Biochemist: Which surface of the target, a bacterial serine acetyltransferase, does this minibinder cover?

The target sequence: MNSKFKYDYERMSGQKYRFGIKHVVNMLMRHHIRYMFWWRSYERKPTKWKRYILFRYSKKYGIEISPTAHIGEGIYLGHPYNITVGGGAVIGKHVNLHKGCTIGRENRGKREGIPKIGDFVWVGINATIVGNITIGNDVMICPNSFVNFDVPDHSIVLGNPGVVHQKSNATEGYL

The starting binder, 74 residues long: DEEEKVVEEAKKNLEQALEYLKKNGIFFGYDKYYLFDLAREILRVFIEEIDVSKKEFKKAMKEFKKEAKKILGL

A model of the two together, with the target as the first chain:
């Protein structure tokens, strides 16, 4: 069993990871938990069959997390529809990704590349984070924000284009 | 052996979860065929993690299909 999935499960279910009936019921009823189970299973041991299963989830729920992304333990997929994470993206531990958000590649210019996101980051509904940029630790990216620049630790980012506001414990009450 | 033990435990837990959902009604809005398909998907994931032989995989899936259909009244 992938140890990172244990923390993913606990964050998304609100329950301690314990193999048994409750765990299976959560798997049966919560598609974001199932998706991360398969994603972590593929991460540990890639096969064409697991890749096909992940593809079915992209078709049904719009969850498109590239198998080449690097994702720390304890990811939380909130309102889990239409979440996009591009290939090569780096995401730290204890990160929330919410409906409609995009961690995307920039193909041109100084910011060509894919984002690196730190630990304890909250990415709001429909937020867009693109390009070869770094998002620090303890960062809240507010809903509908557009971020194509570096964001330091302890920040709240609001708006399109995003505006950075420094704040200790920026994600308090949200992770 | 240990592989058979883990497969049997996974099957038992899935069967018990289906019994629980049956007993408590379809309060999640899912129909029997959908639950059947999801349960097979979940068992497949667990068995793939164990890396059992193709023969053992087929046996486990066949046995589970039979029991799950029975539980769900299919």
């Amino acid at each position: 069993m992938n140890s990172k999935f244990k923390y993913d499960y606990e964050r998304m279910s609100g329950q301690k990871y314990r193999f048994g009936i409750k765990h299976v019921v959560n798997m049966l009823m919560r598609h974001h938990i199932r998706y991360m189970f398969w994603w972590r299973s593929y991460e540990r041991k890639p096969t064409k069959w697991k890749r096909y299963i992940l593809f079915r989830y992209s078709k049904k729920y719009g969850i498109e997390i590239s198998p080449t992304a690097h994702i720390g333990e304890g990811i939380y997929l909130g309102h889990p529809y239409n979440i996009t994470v591009g290939g090569g993206a780096v995401i730290g531990k204890h990160v929330n990704l919410h409906k409609g958000c995009t961690i995307g590649r920039e193909n041109r210019g100084k910011r060509e590349g894919i984002p690196k996101i730190g630990d304890f980051v909250w990415v709001g509904i429909n937020a867009t984070i693109v390009g070869n940029i770094t998002i620090g630790n303890d960062v809240m990216i507010c809903p509908n924000s557009f971020v194509n620049f570096d964001v330091p630790d302890h920040s709240i980012v609001l708006g399109n284009p995003g505006v950075v506001h420094q704040k200790s414990n920026a994600t308090e009450g949200y992770l | 052996d240990e592989e058979e033990k883990v497969v049997e435990e996974a099957k038992k837990n899935l069967e018990q979860a289906l019994e629980y959902l049956k007993k408590n009604g379809i309060f999640f809005g899912y129909d029997k065929y959908y639950l059947f398909d999801l349960a097979r998907e979940i068992l497949r994931v667990f068995i793939e993690e164990i890396d059992v032989s193709k023969k053992e995989f087929k046996k486990a899936m066949k046995e589970f299909k039979k029991e799950a259909k029975k539980i769900l009244g299919l």

Structural biologist: A largely helical patch, where a greasy stretch from F19 to M29 adjoins aromatic and basic residues such as F37, W38, R44 and K45. Two binder helices lie across it. Every structure and binding effect here is a computed estimate, presumably sensible but never measured.

Biochemist: Take E to R at position 9 with E to G at position 48. The binder's E9 rests on target F19, and its E48 grazes target K50. Would ordering this mutant get me a better binder?

Structural biologist: No, it is predicted to be worse, with no reliable placement on the target. Both swaps remove negative charge near a basic surface, which may matter, but their effects can't be separated.

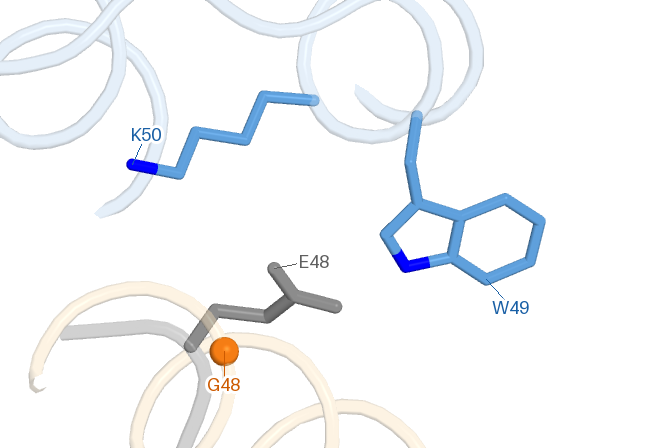
E to G at position 48, overlaid on the earlier pose near target W49 and K50, with the old side chain gray, the new orange and target residues blue. In every panel, a dashed line is a polar contact in that particular model; the text follows the consensus of the predictions, so the two can differ.

Biochemist: Do E to D at position 41 and E to L at position 49 reduce affinity? Binder E41 hydrogen-bonds to target W38 and Y57 and pairs with R56, while binder E49 forms a salt bridge with target R44.

Structural biologist: Yes, predicted affinity falls, and the pose becomes uncertain. Aspartate may be too short to reach those partners, and leucine cannot make a salt bridge. Either could be responsible.

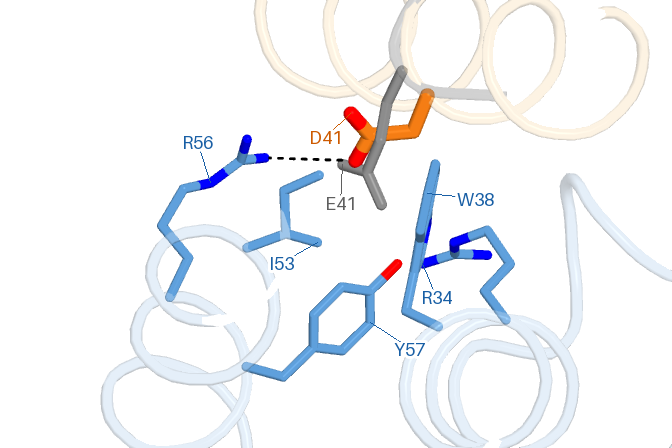
E to D at position 41, with target R34, W38, R56 and Y57.

Biochemist: Predict the consequence of R to D at position 44 with V to L at position 45. Binder R44 lies against target W49, and V45 against target F37 and W38.

Structural biologist: Probably no change in engagement, so the starting design remains the incumbent. Leucine keeps both aromatic contacts, while aspartate only brushes W49. Binder E41 loses its salt bridge to target R56 as binder E48 gains one to K50, perhaps an even trade.

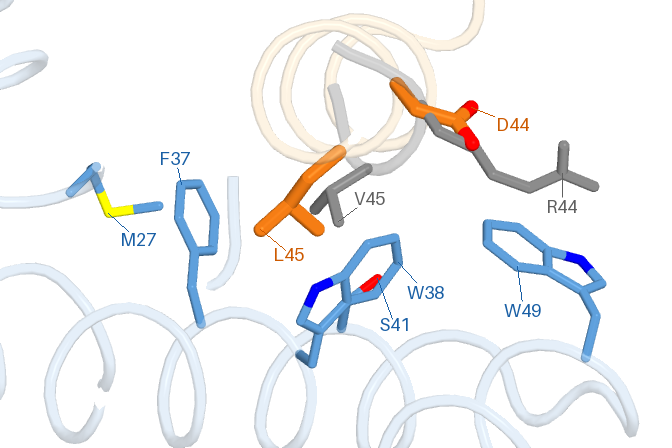
V to L at position 45 and R to D at position 44, with target F37, W38 and W49.

Biochemist: Binder Y20 just reaches target V25, and Y30, in a loop, sits on target M29. Would Y to A at position 20 plus Y to W at position 30 improve the binder?

Structural biologist: No, the prediction is a worse binder without a dependable pose. Tryptophan might crowd the loop, or alanine might give up useful surface. The pair doesn't reveal which.

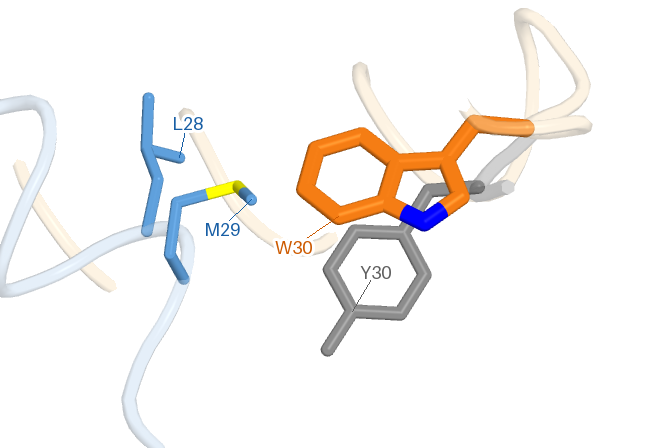
Y to W at position 30, beside target L28 and M29.

Biochemist: Does affinity suffer with Q to Y at position 16 and I to R at position 42? Binder Q16 touches target I21, and I42 nestles against target M27, L28 and R34.

Structural biologist: Yes, the predicted loss is large, and no convincing complex emerges. I suspect the cost of burying arginine among greasy residues beside another positive charge, though the tyrosine could contribute.

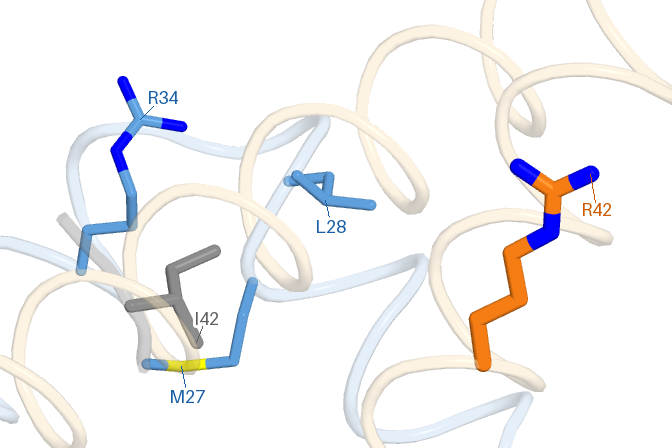
I to R at position 42, overlaid on the earlier pose with target M27, L28 and R34.

Biochemist: What should N to T at position 13 do to engagement? The binder's asparagine contacts target G20.

Structural biologist: Probably strengthen it, and this mutant becomes the incumbent. Threonine touches target F19 and I21 as well as G20. Its methyl group plausibly suits that nonpolar spot better than an amide does, even though binder E9 leaves F19 and binder E41 drops its hydrogen bond to W38.

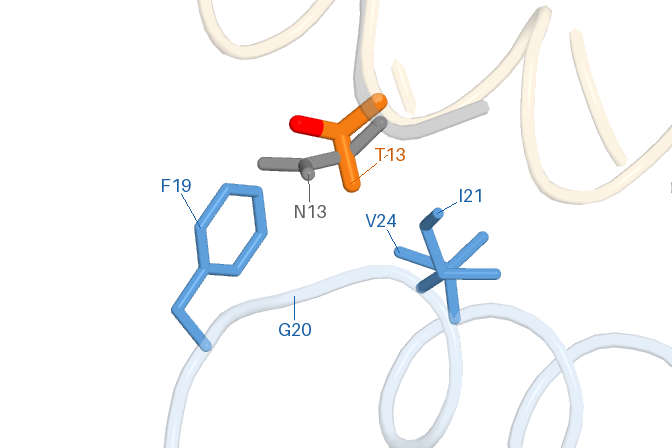
N to T at position 13, among target F19, G20 and I21.

Biochemist: Binder E48 now skims target K45, W49 and K50. Would ordering E to D at position 48 buy me anything?

Structural biologist: No, the expected result is an equivalent binder, so the incumbent stays. Aspartate forms salt bridges with both lysines, leans on W49 and makes a backbone hydrogen bond with target R44. Those extra contacts don't explain the flat outcome, although exposed charge pairs often add little because water competes for them.

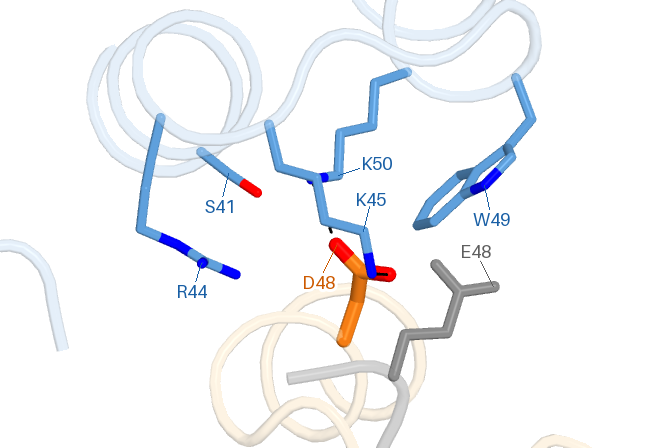
E to D at position 48, with target R44, K45, W49 and K50.

Biochemist: Do I to V at position 42 and F to Y at position 46 lower affinity? In the incumbent, I42 meets target M27 and L28, and F46 meets target M1, F19 and F37.

Structural biologist: No, they raise the predicted affinity, and both carry forward. Valine retains M27 and L28. Tyrosine lies against target F19, H23 and V24 and hydrogen-bonds to H23, while binder E41 gains a salt bridge to target R34. The new hydroxyl is an attractive explanation, but neither swap appears alone.

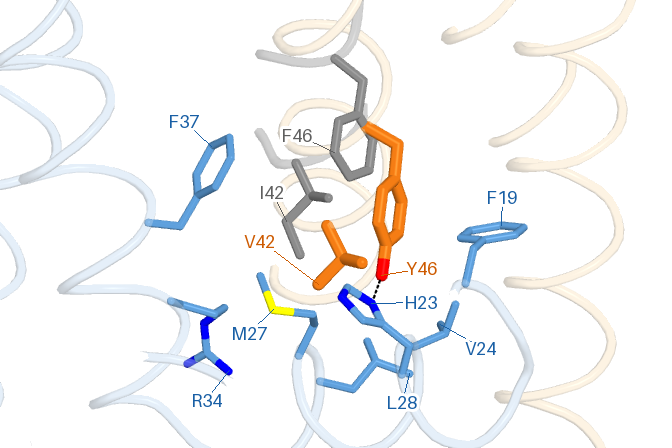
F to Y at position 46 and I to V at position 42, with target F19, H23, V24, M27 and L28.

Biochemist: Binder E41 has that bridge to R34, plus hydrogen bonds and packing with target W38 and Y57. What do you predict for E to Y at position 41?

Structural biologist: Probably much weaker engagement, with no trustworthy pose. The site is lined with aromatics, but it seems to need a carboxylate to serve their polar groups and the nearby arginine. A bulky neutral ring cannot do the same job.

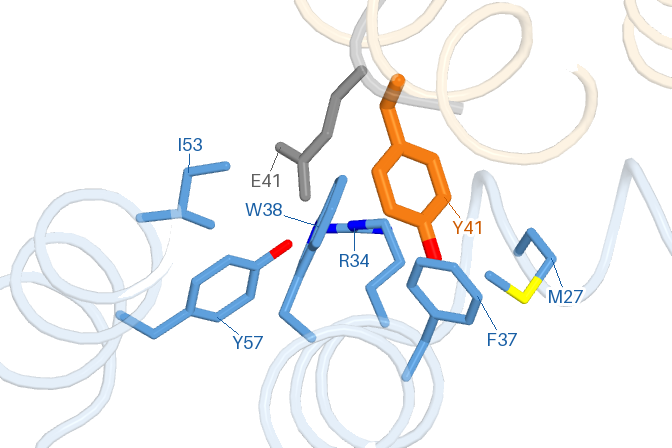
E to Y at position 41, overlaid on the earlier pose with target R34, W38 and Y57.

Biochemist: Would V to G at position 45 give me a better binder? The valine presses on target M27, F37 and W38.

Structural biologist: Yes, a far better one by prediction, and our new incumbent. Glycine hardly touches F37 and W38, but binder L38 picks up target R34, Y46 picks up F37, and E49 hydrogen-bonds to target S41. Removing the side chain may let the helix settle more favorably, despite glycine's usual cost in helices. Since leucine was tolerated in the earlier pair, this is unlikely to be simple relief of a clash.

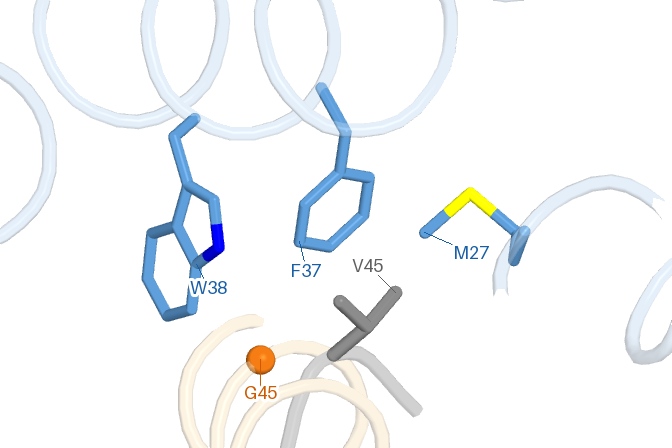
V to G at position 45, facing target M27, F37 and W38.

Biochemist: Is affinity reduced by L to F at position 14 together with E to D at position 48? Binder L14 contacts target V24 and L28, and E48 only skirts target R44, W49 and K50.

Structural biologist: No, computed affinity rises, and the incumbent takes both. Phenylalanine sits against target F19 and V24, and binder L38 now covers L28. Aspartate bridges to K45 and K50 and rests on W49. Its earlier neutrality points toward better aromatic packing as the cause, but the background has changed, so the credit stays unassigned.

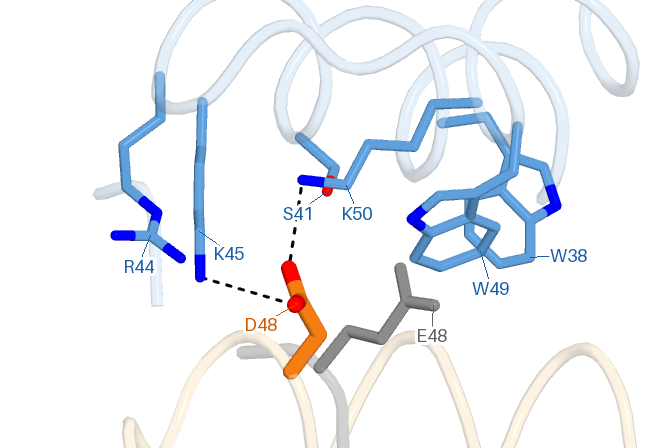
E to D at position 48, with target K45, W49 and K50.

Biochemist: Binder Y20 now leans on target V25. How should engagement respond to Y to E at position 20?

Structural biologist: Probably no change, so we keep tyrosine. Glutamate leaves V25 and makes only glancing contact with target I21. The ring's contact appears dispensable, as one might expect at the rim of an interface.

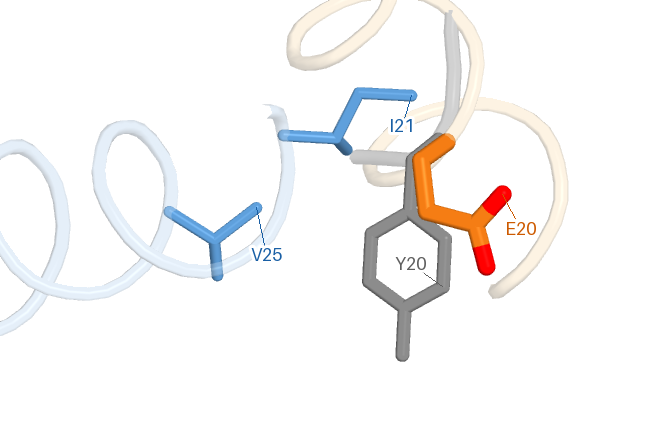
Y to E at position 20, near target I21 and V25.

Biochemist: Is E to Q at position 49 worth ordering? The binder's glutamate hydrogen-bonds to target S41 and pairs with target R44.

Structural biologist: No, it is modelled as equivalent, and glutamate stays. Glutamine trades those partners for a hydrogen bond to the backbone of target M1. The charge seems optional here, perhaps because the amide finds another partner.

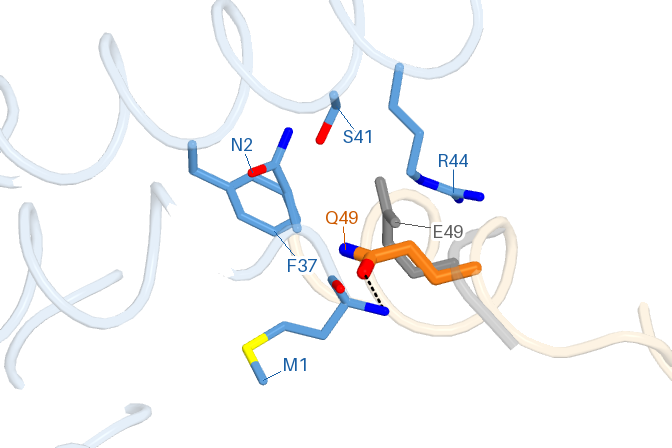
E to Q at position 49, with target M1, S41 and R44.

Biochemist: Does R to K at position 44 cost any affinity? The binder's arginine lies on target W49.

Structural biologist: No, predicted affinity holds, and the incumbent stands. Lysine lies on the same ring. With aspartate also tolerated in an earlier pair, this position seems undemanding.

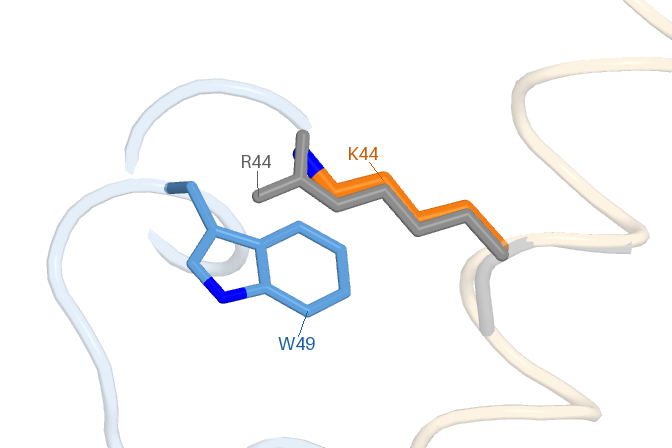
R to K at position 44, beside target W49.

Biochemist: Predict the consequence of Y to K at position 46. Binder Y46 contacts target M1, F19, H23, M27 and F37, with a hydrogen bond to H23.

Structural biologist: Probably far weaker engagement, so tyrosine remains. Lysine retains only F19, and farther off, binder D48 loses target K45 and binder E49 loses S41. A slim, charged chain presumably cannot fill this mostly nonpolar pocket, and the neighboring contacts loosen with it.

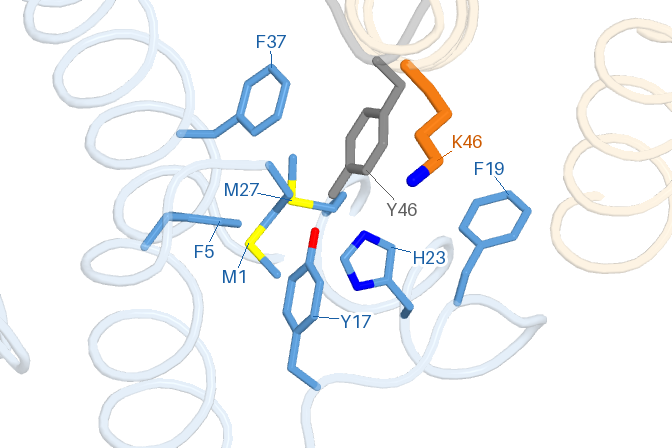
Y to K at position 46, among target M1, F19, H23, M27 and F37.

Biochemist: Which design is best overall?

Structural biologist: The incumbent carrying T13, F14, V42, G45, Y46 and D48. It is predicted to bind far better than the starting design, with a confidently modelled interface.

Its sequence: DEEEKVVEEAKKTFEQALEYLKKNGIFFGYDKYYLFDLAREVLRGYIDEIDVSKKEFKKAMKEFKKEAKKILGL

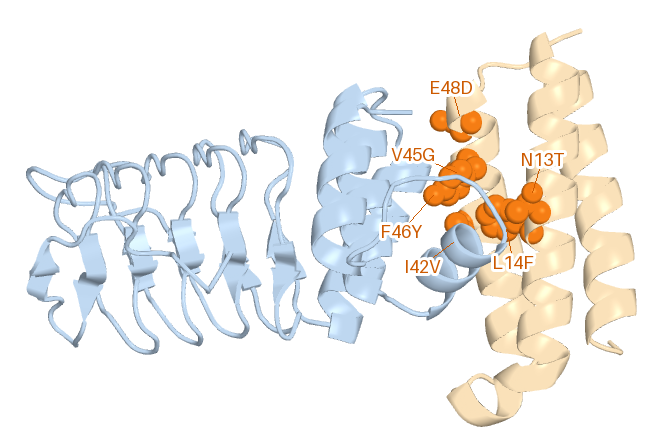
The whole final complex, with the target pale blue, the binder pale orange and side chains that differ from the start as orange spheres.

Biochemist: So what does this target want from a binder?

Structural biologist: The predictions favor nonpolar cover for its greasy stretch and acidic side chains toward its basic residues. On the binder's first helix, that means threonine at 13 and a hydrophobe at 14, here phenylalanine, around target F19 and V24. On the second, they favor glutamate at 41 near target W38 and R56, a branched hydrophobe at 42 against M27 and L28, glycine at 45 opposite F37 and W38, and an aromatic at 46, here tyrosine bonded to H23.

Binder positions 20, 44 and 49 look more forgiving, and either acid serves at 48. The predictions argue most clearly against tyrosine at 41 and lysine at 46, and more tentatively, since each came with a second swap, against aspartate at 41 and arginine at 42.